# A helical minibinder against TraO, substitution by substitution

The target was the conjugative transposon protein TraO from Prolixibacteraceae, or possibly one domain of it. Its site comprised a largely hydrophobic face of β-strands, with adjoining loops and a helical segment near the N-terminus.

Target sequence: MKKTVFILILLITAFSNARSQEGCTYLLLKAGPVYESAWTGTVGVDLNTKYHNSAELSFSYYKADQKSYDNLLVGMFYKPVLARSRNTTFKFRLGSHIGTDNSDFILAALGGIEFLQSLAPGFDLIISNTSGYYFWARNHWRVSAEFGFRISL

The binder had 75 residues, with helix 1 lying across the target's strands and helix 2 running alongside.

Starting binder sequence: DREGIKATFEFMMFIFETIMDEFIDMAKDQGEEDPEVKKMLKLLKEVKKEGLELIEELKKKFLKILEKKEKKKNN

Structure prediction before any mutation:
């Protein structure tokens, strides 16, 4: 098994075994539009760190609406908290995508914002914006809005 | 192009290091003398080291691919 896969598995395992408090791990599912005329869907894990910051490791699918063009993307994001009330958390998203469009490798530098609304213990509604620059993709600038949820594991 | 790609990989390394350092600090806060915490710290430091090496390897490979494309374009 590749060194990369072992590192990712070890990271997820280490924090899944830590504590259900600060080290809480969430399954993440979200999807939404990408400006212009595209959609994206994302599955991954979101690991809470100190002060409700988090680290996201995710797998995303990008598809242009009217074209035979799609991307498979792996993402890593650091999400520090900007503001928090009792049930609502507002965060930055800072990170990158690496992936492919079946012809070339893709690399991206990304930023954005994220809202989390607690609906129940361990269950949060999530709204994410991810914006940035994609090298070697057909369209270089992307702005997305994704809606979904995260569930504690 | 080349400088943008280099900067993006350096950004990735910075983000990864920031994430790993935050996890390491979390583990230290649970008590460095606890045998389970010691295991976790060792694992986190190893993951940090291996991850940074991986990102550096990816950077070298992508820059090599870009170099080949630039030679083809110039010819």
């Amino acid at each position: 098994m590749k060194k990369t896969v072992f590192i990712l598995i070890l990271l997820i395992t280490a924090f899944s075994n830590a504590r259900s408090q600060e080290g809480c791990t969430y399954l993440l599912l979200k999807a939404g539009p990408v400006y212009e005329s595209a959609w994206t869907g994302t599955v991954g894990v979101d690991l809470n760190t100190k002060y409700h910051n988090s680290a996201e490791l995710s797998f995303s699918y990008y598809k242009a609406d009217q074209k035979s063009y799609d991307n498979l993307l792996v993402g890593m994001f650091y999400k520090p908290v900007l503001a928090r009330s009792r049930n609502t958390t507002f965060k930055f998203r800072l990170g990158s995508h690496i992936g492919t469009d079946n012809s070339d490798f893709i690399l991206a530098a990304l930023g954005g914002i994220e809202f989390l609304q607690s609906l129940a213990p361990g269950f949060d509604l999530i709204i994410s914006n991810t914006s940035g620059y994609y090298f070697w993709a057909r369209n270089h600038w992307r702005v997305s809005a994704e809606f979904g949820f995260r569930i504690s594991l | 192009d080349r400088e943008g790609i280099k900067a993006t990989f350096e950004f990735m390394m910075f983000i990864f290091e920031t994430i790993m350092d935050e996890f390491i600090d979390m583990a230290k806060d649970q008590g460095e003398e606890d045998p389970e915490v010691k295991k976790m710290l060792k694992l986190l430091k190893e993951v940090k080291k291996e991850g940074l090496e991986l990102i550096e390897e990816l950077k070298k490979k992508f820059l090599k691919i870009l170099e080949k494309k630039e030679k083809k374009k110039n010819n």

All structures and binding changes described here were computed, not measured. Each step altered the parent, meaning the best design up to that point, and was compared with it.

## Helix 1 and its flanking contacts

Step 1 made Glu22Ser + Leu43Ile in the binder. Glu22 had hydrogen-bonded to the target's Thr49, Asn53 and Tyr78, while Leu43, on helix 2, had no consistent target partner. The pair was a large predicted loss for binding, and the variant could not be placed reliably on the target. Serine was probably too short to maintain the hydrogen bonds, although its effect was not isolated.

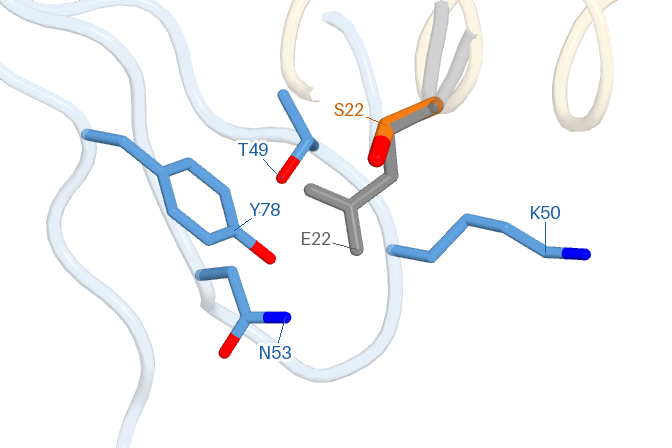
Glu22Ser is overlaid on the parent's pose, with the old side chain gray, the new one orange, and target Thr49, Lys50, Asn53 and Tyr78 blue. Here and below, any dashes link polar atoms that lie close in one sampled model; only those that persist from model to model count as bonds in the text.

Step 2 made Ile19Leu + Asp29Gly on helix 1. Ile19 had rested against target Ala55 and Tyr78, and Asp29 had formed a salt bridge with target Lys50. All told, the variant was predicted to bind far more weakly. Its position was uncertain, but glycine cannot form that salt bridge and tends to destabilize helices, and leucine's different branching may also have mattered.

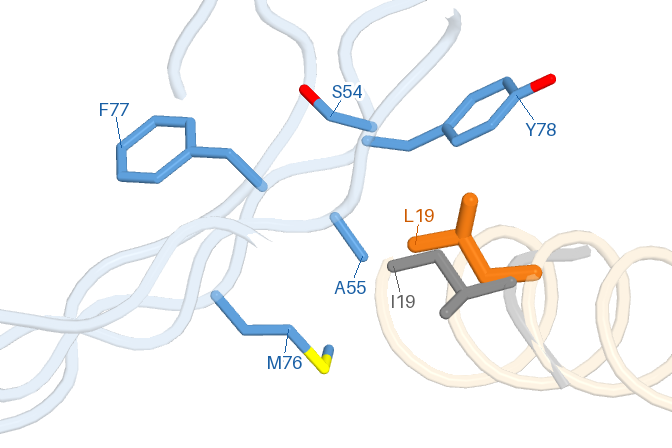
Ile19Leu is overlaid on the parent's pose beside target Ala55, Met76 and Tyr78.

Step 3 combined Gln30Val + Phe62Leu. Gln30, on helix 1, had grazed target Arg19, and Phe62, on helix 2, had lain against target Phe105 and Trp136. Predicted affinity stood below the parent's, and no dependable binding arrangement emerged. Removing a ring from that aromatic cluster was a plausible cause, though valine's poor helix propensity could have contributed.

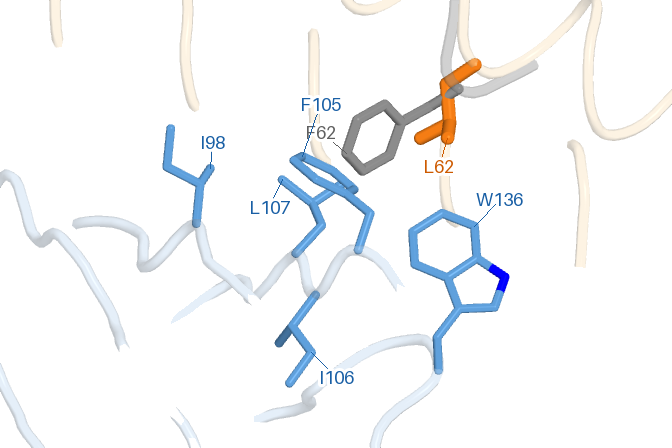
Phe62Leu is shown with target Phe105, Leu107 and Trp136.

Step 4 introduced Phe11Asp on helix 1, where the ring had covered target Leu94 and Gly95. With this substitution, the binder was expected to bind far less avidly, and its placement became uncertain. Glycine leaves a flat patch of strand that a ring can cover, and burying a carboxylate there would probably be costly.

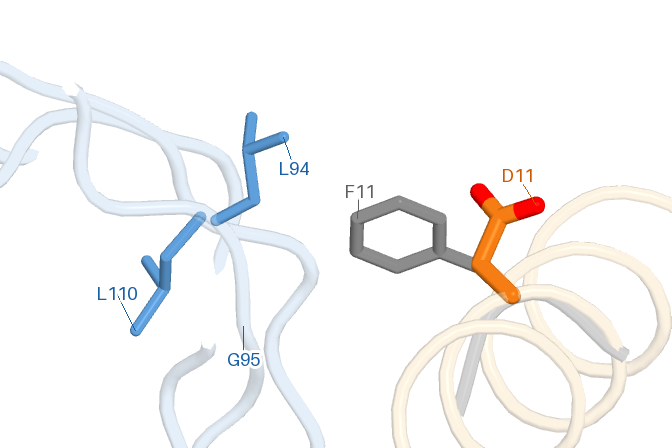
Phe11Asp is overlaid on the parent's pose near target Leu94, Gly95 and Leu110.

Step 5, Leu43Phe + Glu53Ala, changed two helix 2 residues that had no lasting contact with the target. The pair greatly weakened predicted binding and left the complex poorly defined. The contacts did not explain why, and the starting design remained the parent.

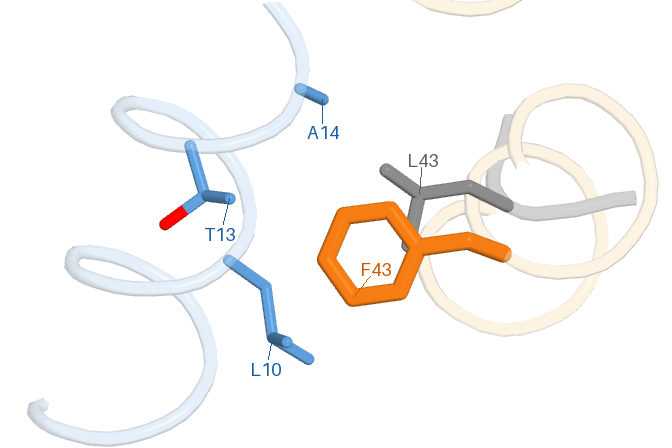
Leu43Phe is shown near target Leu10, Thr13 and Ala14.

## Around target Leu47, Thr49 and Met76

Step 6 made Phe23Leu + Leu66Asp. Phe23, on helix 1, had contacted target Phe15, Leu47 and Thr49, while Leu66, on helix 2, had only brushed target Trp136. The pair was a large predicted gain for binding and was carried forward. Leu23 kept the Leu47 contact, and Asp66 settled against Trp136. Binder Phe62 also reached target Leu107 and binder Lys69 reached Trp136, although binder Met26 lost target Phe15. A smaller residue at 23 may have let the helices seat better, but neither substitution could be credited alone.

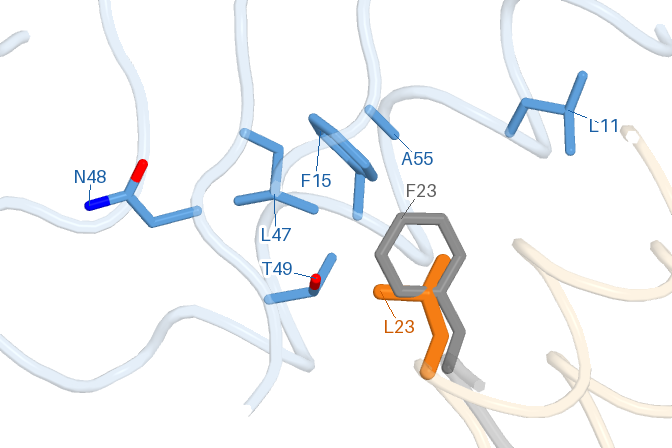
Phe23Leu is shown with target Phe15, Leu47 and Thr49.

Step 7 tried Leu23Asp, replacing the binder leucine that now met target Leu47. The variant was predicted to bind far more weakly. Asp23 made only a glancing contact with target Thr49, suggesting that this position needed a nonpolar side chain and that smaller size was not enough.

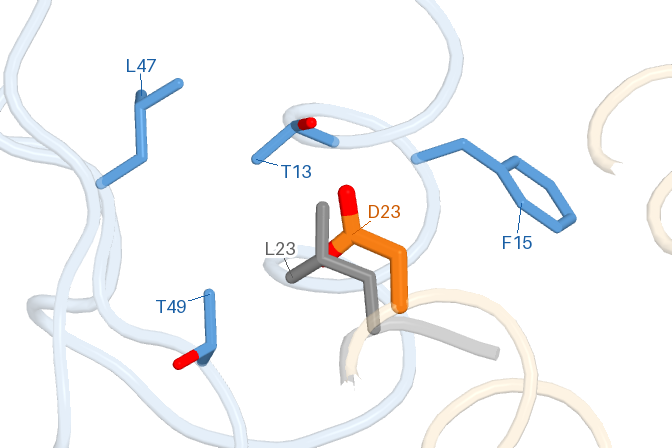
Leu23Asp is shown with target Phe15, Leu47 and Thr49.

Step 8 made Met12Leu + Val47Lys. Binder Met12 had reached target Ser96 and Ile98, whereas binder Val47 had no regular partner in this parent. Computed affinity fell below the parent's. Leu12 met target Met76 instead, binder Ile19 also gained Met76, and Lys47 found no stable contact. Methionine's longer, flexible chain may have suited the original patch better, though the lysine could have shared responsibility.

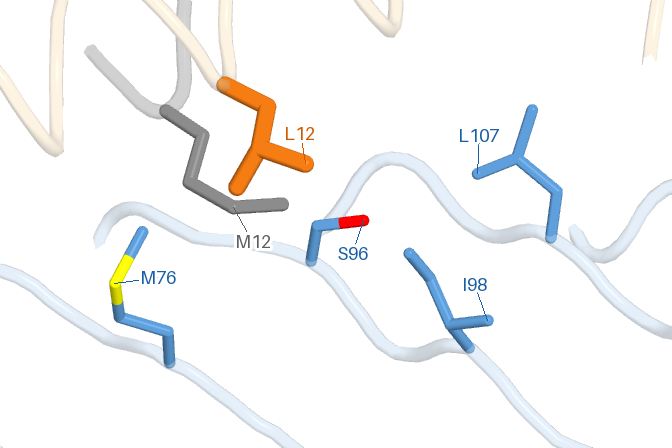
Met12Leu is shown with target Met76, Ser96 and Ile98.

Step 9 placed Met26Phe on helix 1, where methionine had leaned on target Thr49 and Lys50. The binder was expected to hold the target far less avidly. Phe26 contacted target Cys24 instead, and binder Ile19, Asp29 and Leu43 gained contacts with target Met76, Lys50 and Thr13, respectively. The rigid ring probably could not follow methionine's path, and the new contacts did not compensate.

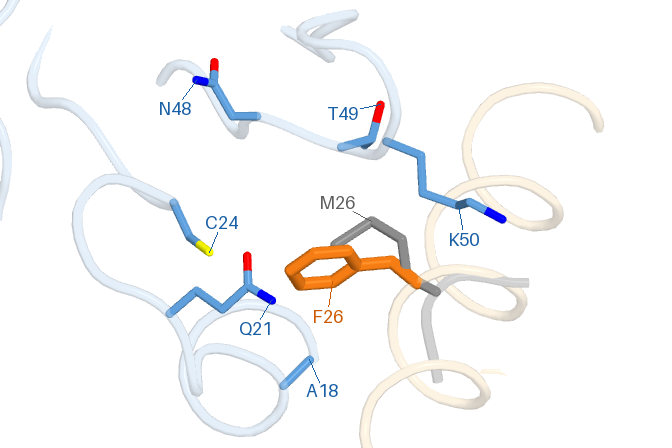
Met26Phe is shown with target Cys24, Thr49 and Lys50.

Step 10 made Phe16Leu, at a helix 1 position facing target Met76. The substitution weakened modelled binding. Leu16 still touched Met76, and binder Ile15 now did too, so the difference may have lain in the kind of contact: aromatic rings interact favorably with methionine's sulfur and offer a broader surface.

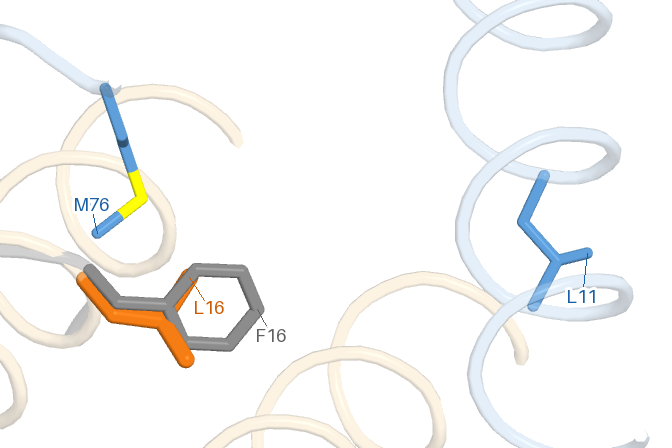
Phe16Leu is shown with target Leu11 and Met76.

## The polar patch and the site's edges

Step 11 combined Glu22Gln + Leu58Phe. Binder Glu22 had retained its hydrogen bonds to target Thr49, Asn53 and Tyr78, and Leu58, on helix 2, had skimmed target Ile98. The result was a large predicted loss, with no trustworthy placement. Glutamine has glutamate's reach but lacks its charge and swaps an acceptor for a donor, which may have disrupted the network. The added bulk at 58 was another possible cause.

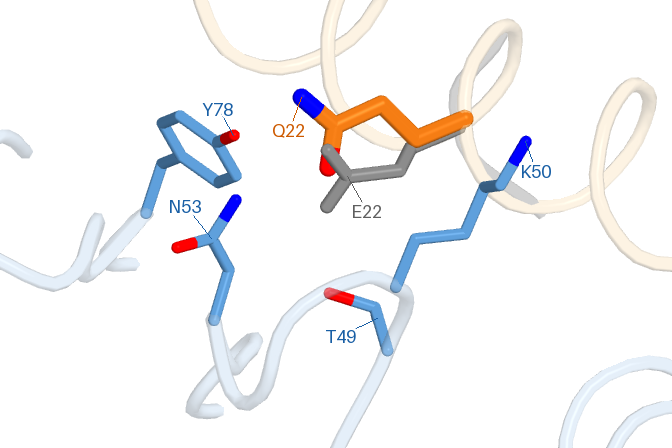
Glu22Gln is overlaid on the parent's pose beside target Thr49, Asn53 and Tyr78.

Step 12, Phe11Arg, returned to the binder ring over target Leu94 and Gly95. The variant was computed to bind far more weakly and could not be positioned with confidence. Since both charges had now fared badly here, the patch probably required a nonpolar partner.

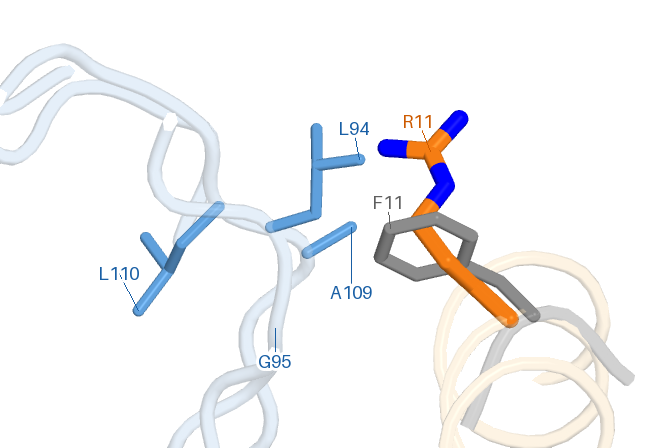
Phe11Arg is overlaid on the parent's pose near target Leu94, Gly95 and Ala109.

Step 13 made Gly51Phe + Lys69Phe on helix 2. Gly51 had no persistent target contact, while Lys69 had formed a salt bridge with target Asp104 and lain along Trp136. Predicted affinity stood far below the parent's. Phe51 found no steady partner, and Phe69 scarcely reached either of lysine's. Binder Ile5 and Phe62 both lost target Leu107, while binder Thr8 gained target Phe135. The missing salt bridge was a likely contributor, though a ring at 51 might also have disturbed the helices.

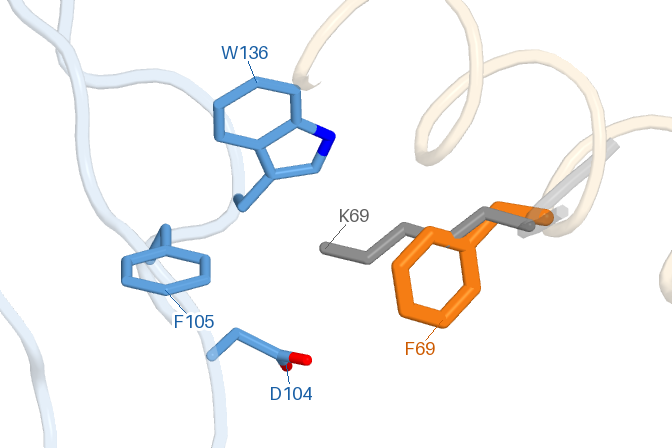
Lys69Phe is shown with target Asp104, Phe105 and Trp136.

Step 14 made Asp1Gln + Met40Lys. Asp1, at the binder's N-terminus, had lightly touched target Phe135, and Met40, on helix 2, had no consistent target partner. With these substitutions, the binder was expected to bind more avidly, and it became the parent. Gln1 still only grazed Phe135 and Lys40 made no lasting contact, so the contacts left the gain unexplained.

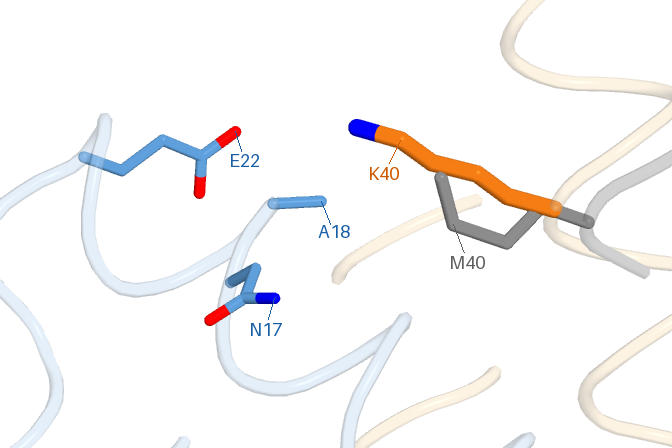
Met40Lys is shown near target Asn17, Ala18 and Glu22.

## Target Phe15 and the hydrophobic strand face

Step 15 made Leu23Phe + Lys61Phe. In this parent, binder Leu23 had rested on target Phe15, and Lys61, on helix 2, had no regular target contact. The pair weakened predicted binding, even though Phe23 met target Leu47 and Thr49 and Phe61 reached target Phe105. Together with step 6, this suggested a preference for leucine at 23, although both comparisons included a second substitution.

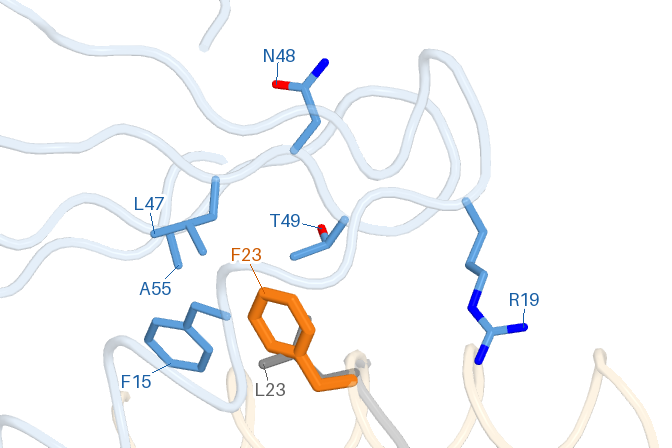
Leu23Phe is shown with target Phe15, Leu47 and Thr49.

Step 16 introduced Thr8Leu on helix 1, where threonine had nestled against target Leu107 and Ala109. It was a large computed loss for binding. Leu8 kept both contacts and added target Ser96, but the binder shifted. Its Ile15 traded target Leu94 for Met76 and Phe77, its Ile19 lost target Tyr78, and its Glu22 gained target Leu47 while losing the hydrogen bond to Thr49. The larger side chain probably acted as a wedge.

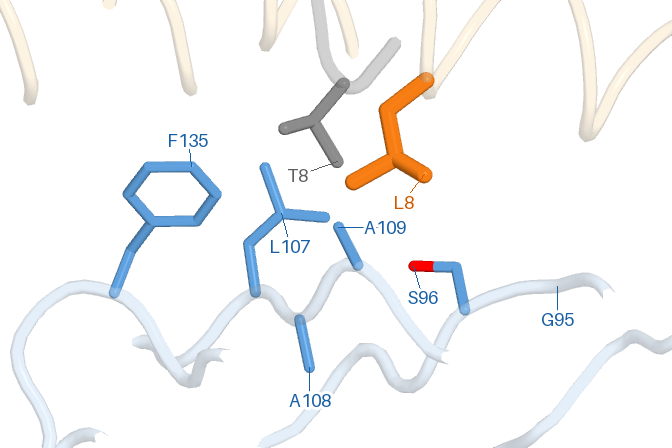
Thr8Leu is shown with target Ser96, Leu107 and Ala109.

Step 17 made Lys40Val, replacing a helix 2 lysine with no stable target contact. The variant was predicted to bind far more weakly. Val40 touched target Phe15, while binder Leu23 lost that contact. Valine may have competed for the ring, or supported the helix less well than methionine or lysine.

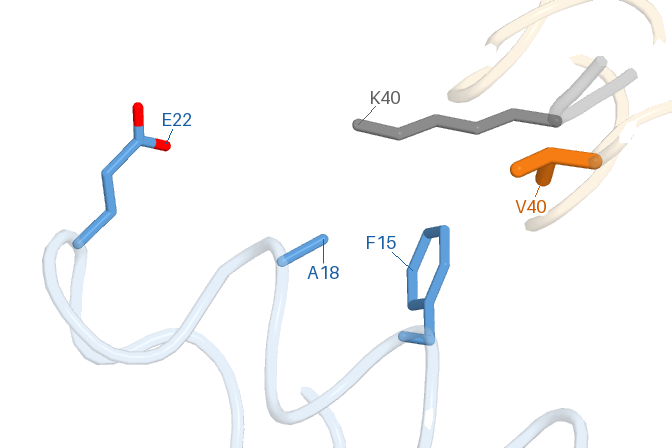
Lys40Val is shown with target Phe15, Ala18 and Glu22.

Step 18 combined Thr8Ile + Glu57Arg. Binder Thr8 had sat against target Leu107 and Ala109, and Glu57, on helix 2, had no persistent partner on the target. Modelled affinity fell far below the parent's. Ile8 added target Phe135, while Arg57 remained unengaged. Binder Phe9, Phe14 and Ile15 picked up contacts, but Ile5, Ile15 and Ile19 lost target Phe135, Leu94 and Tyr78, respectively. The resemblance to step 16 suggested crowding at position 8, without excluding an effect of arginine.

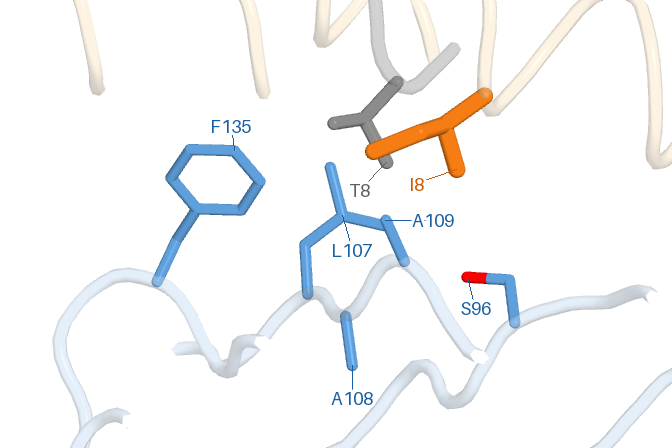
Thr8Ile is shown with target Leu107, Ala109 and Phe135.

Step 19 made Phe16Tyr, adding a hydroxyl to the binder ring that lay against target Met76. The binder was expected to bind more avidly, and the substitution was kept. Tyr16 retained the Met76 contact, consistent with the aromatic preference suggested by step 10. No new hydrogen bond to the target appeared, so the hydroxyl's benefit remained unexplained.

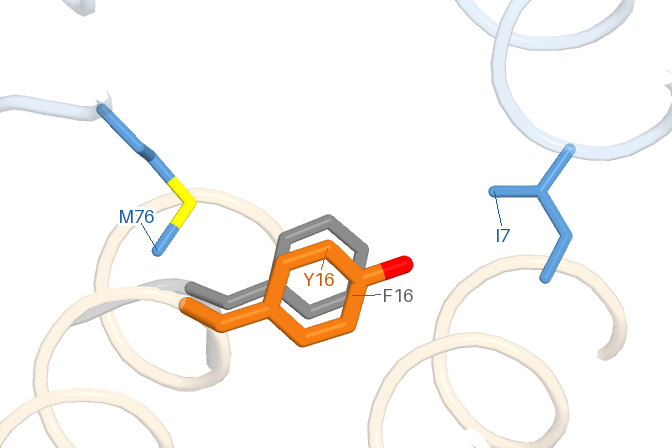
Phe16Tyr is shown with target Ile7 and Met76.

## The whole interface

The best design carried Asp1Gln + Phe16Tyr + Phe23Leu + Met40Lys + Leu66Asp. It was predicted to bind far better than the starting design, with a confidently modelled interface.

Final binder sequence: QREGIKATFEFMMFIYETIMDELIDMAKDQGEEDPEVKKKLKLLKEVKKEGLELIEELKKKFLKIDEKKEKKKNN

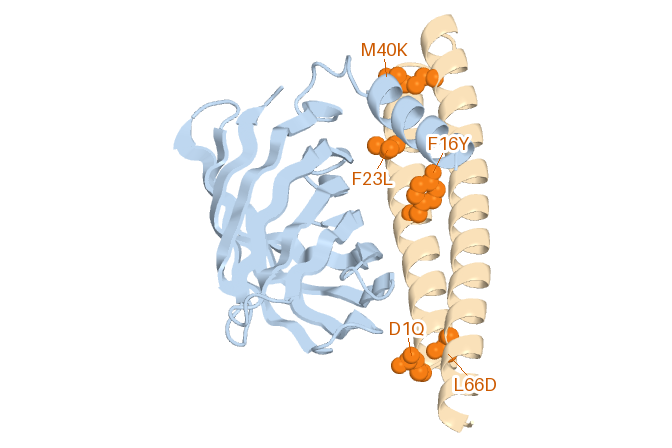
The final complex is shown with the target pale blue, the binder pale orange, and side chains that differ from the start as orange spheres.

The predictions favored a closely fitted, mostly nonpolar face on binder helix 1. This meant a small threonine at 8 against target Leu107 and Ala109, phenylalanine at 11 over target Leu94 and Gly95, and an aromatic ring at 16 beside target Met76, with tyrosine the best of those tried. Position 23 favored a hydrophobic residue, probably leucine, and position 26 favored flexible methionine over a ring. Binder Met12 and Ile19 also belonged to this face, though they were changed only in paired substitutions, and its Ile5 and Ile15 were never varied.

With the same caution about pairs, the predictions favored keeping binder Glu22 for its hydrogen bonds to target Thr49, Asn53 and Tyr78, an acid at 29 opposite target Lys50, a base at 69 opposite target Asp104, and a ring at 62 beside target Phe105 and Trp136. They argued against charge at 11, aspartate at 23, extra bulk at 8, a rigid ring at 26 and valine at 40, even where such a substitution created new contacts.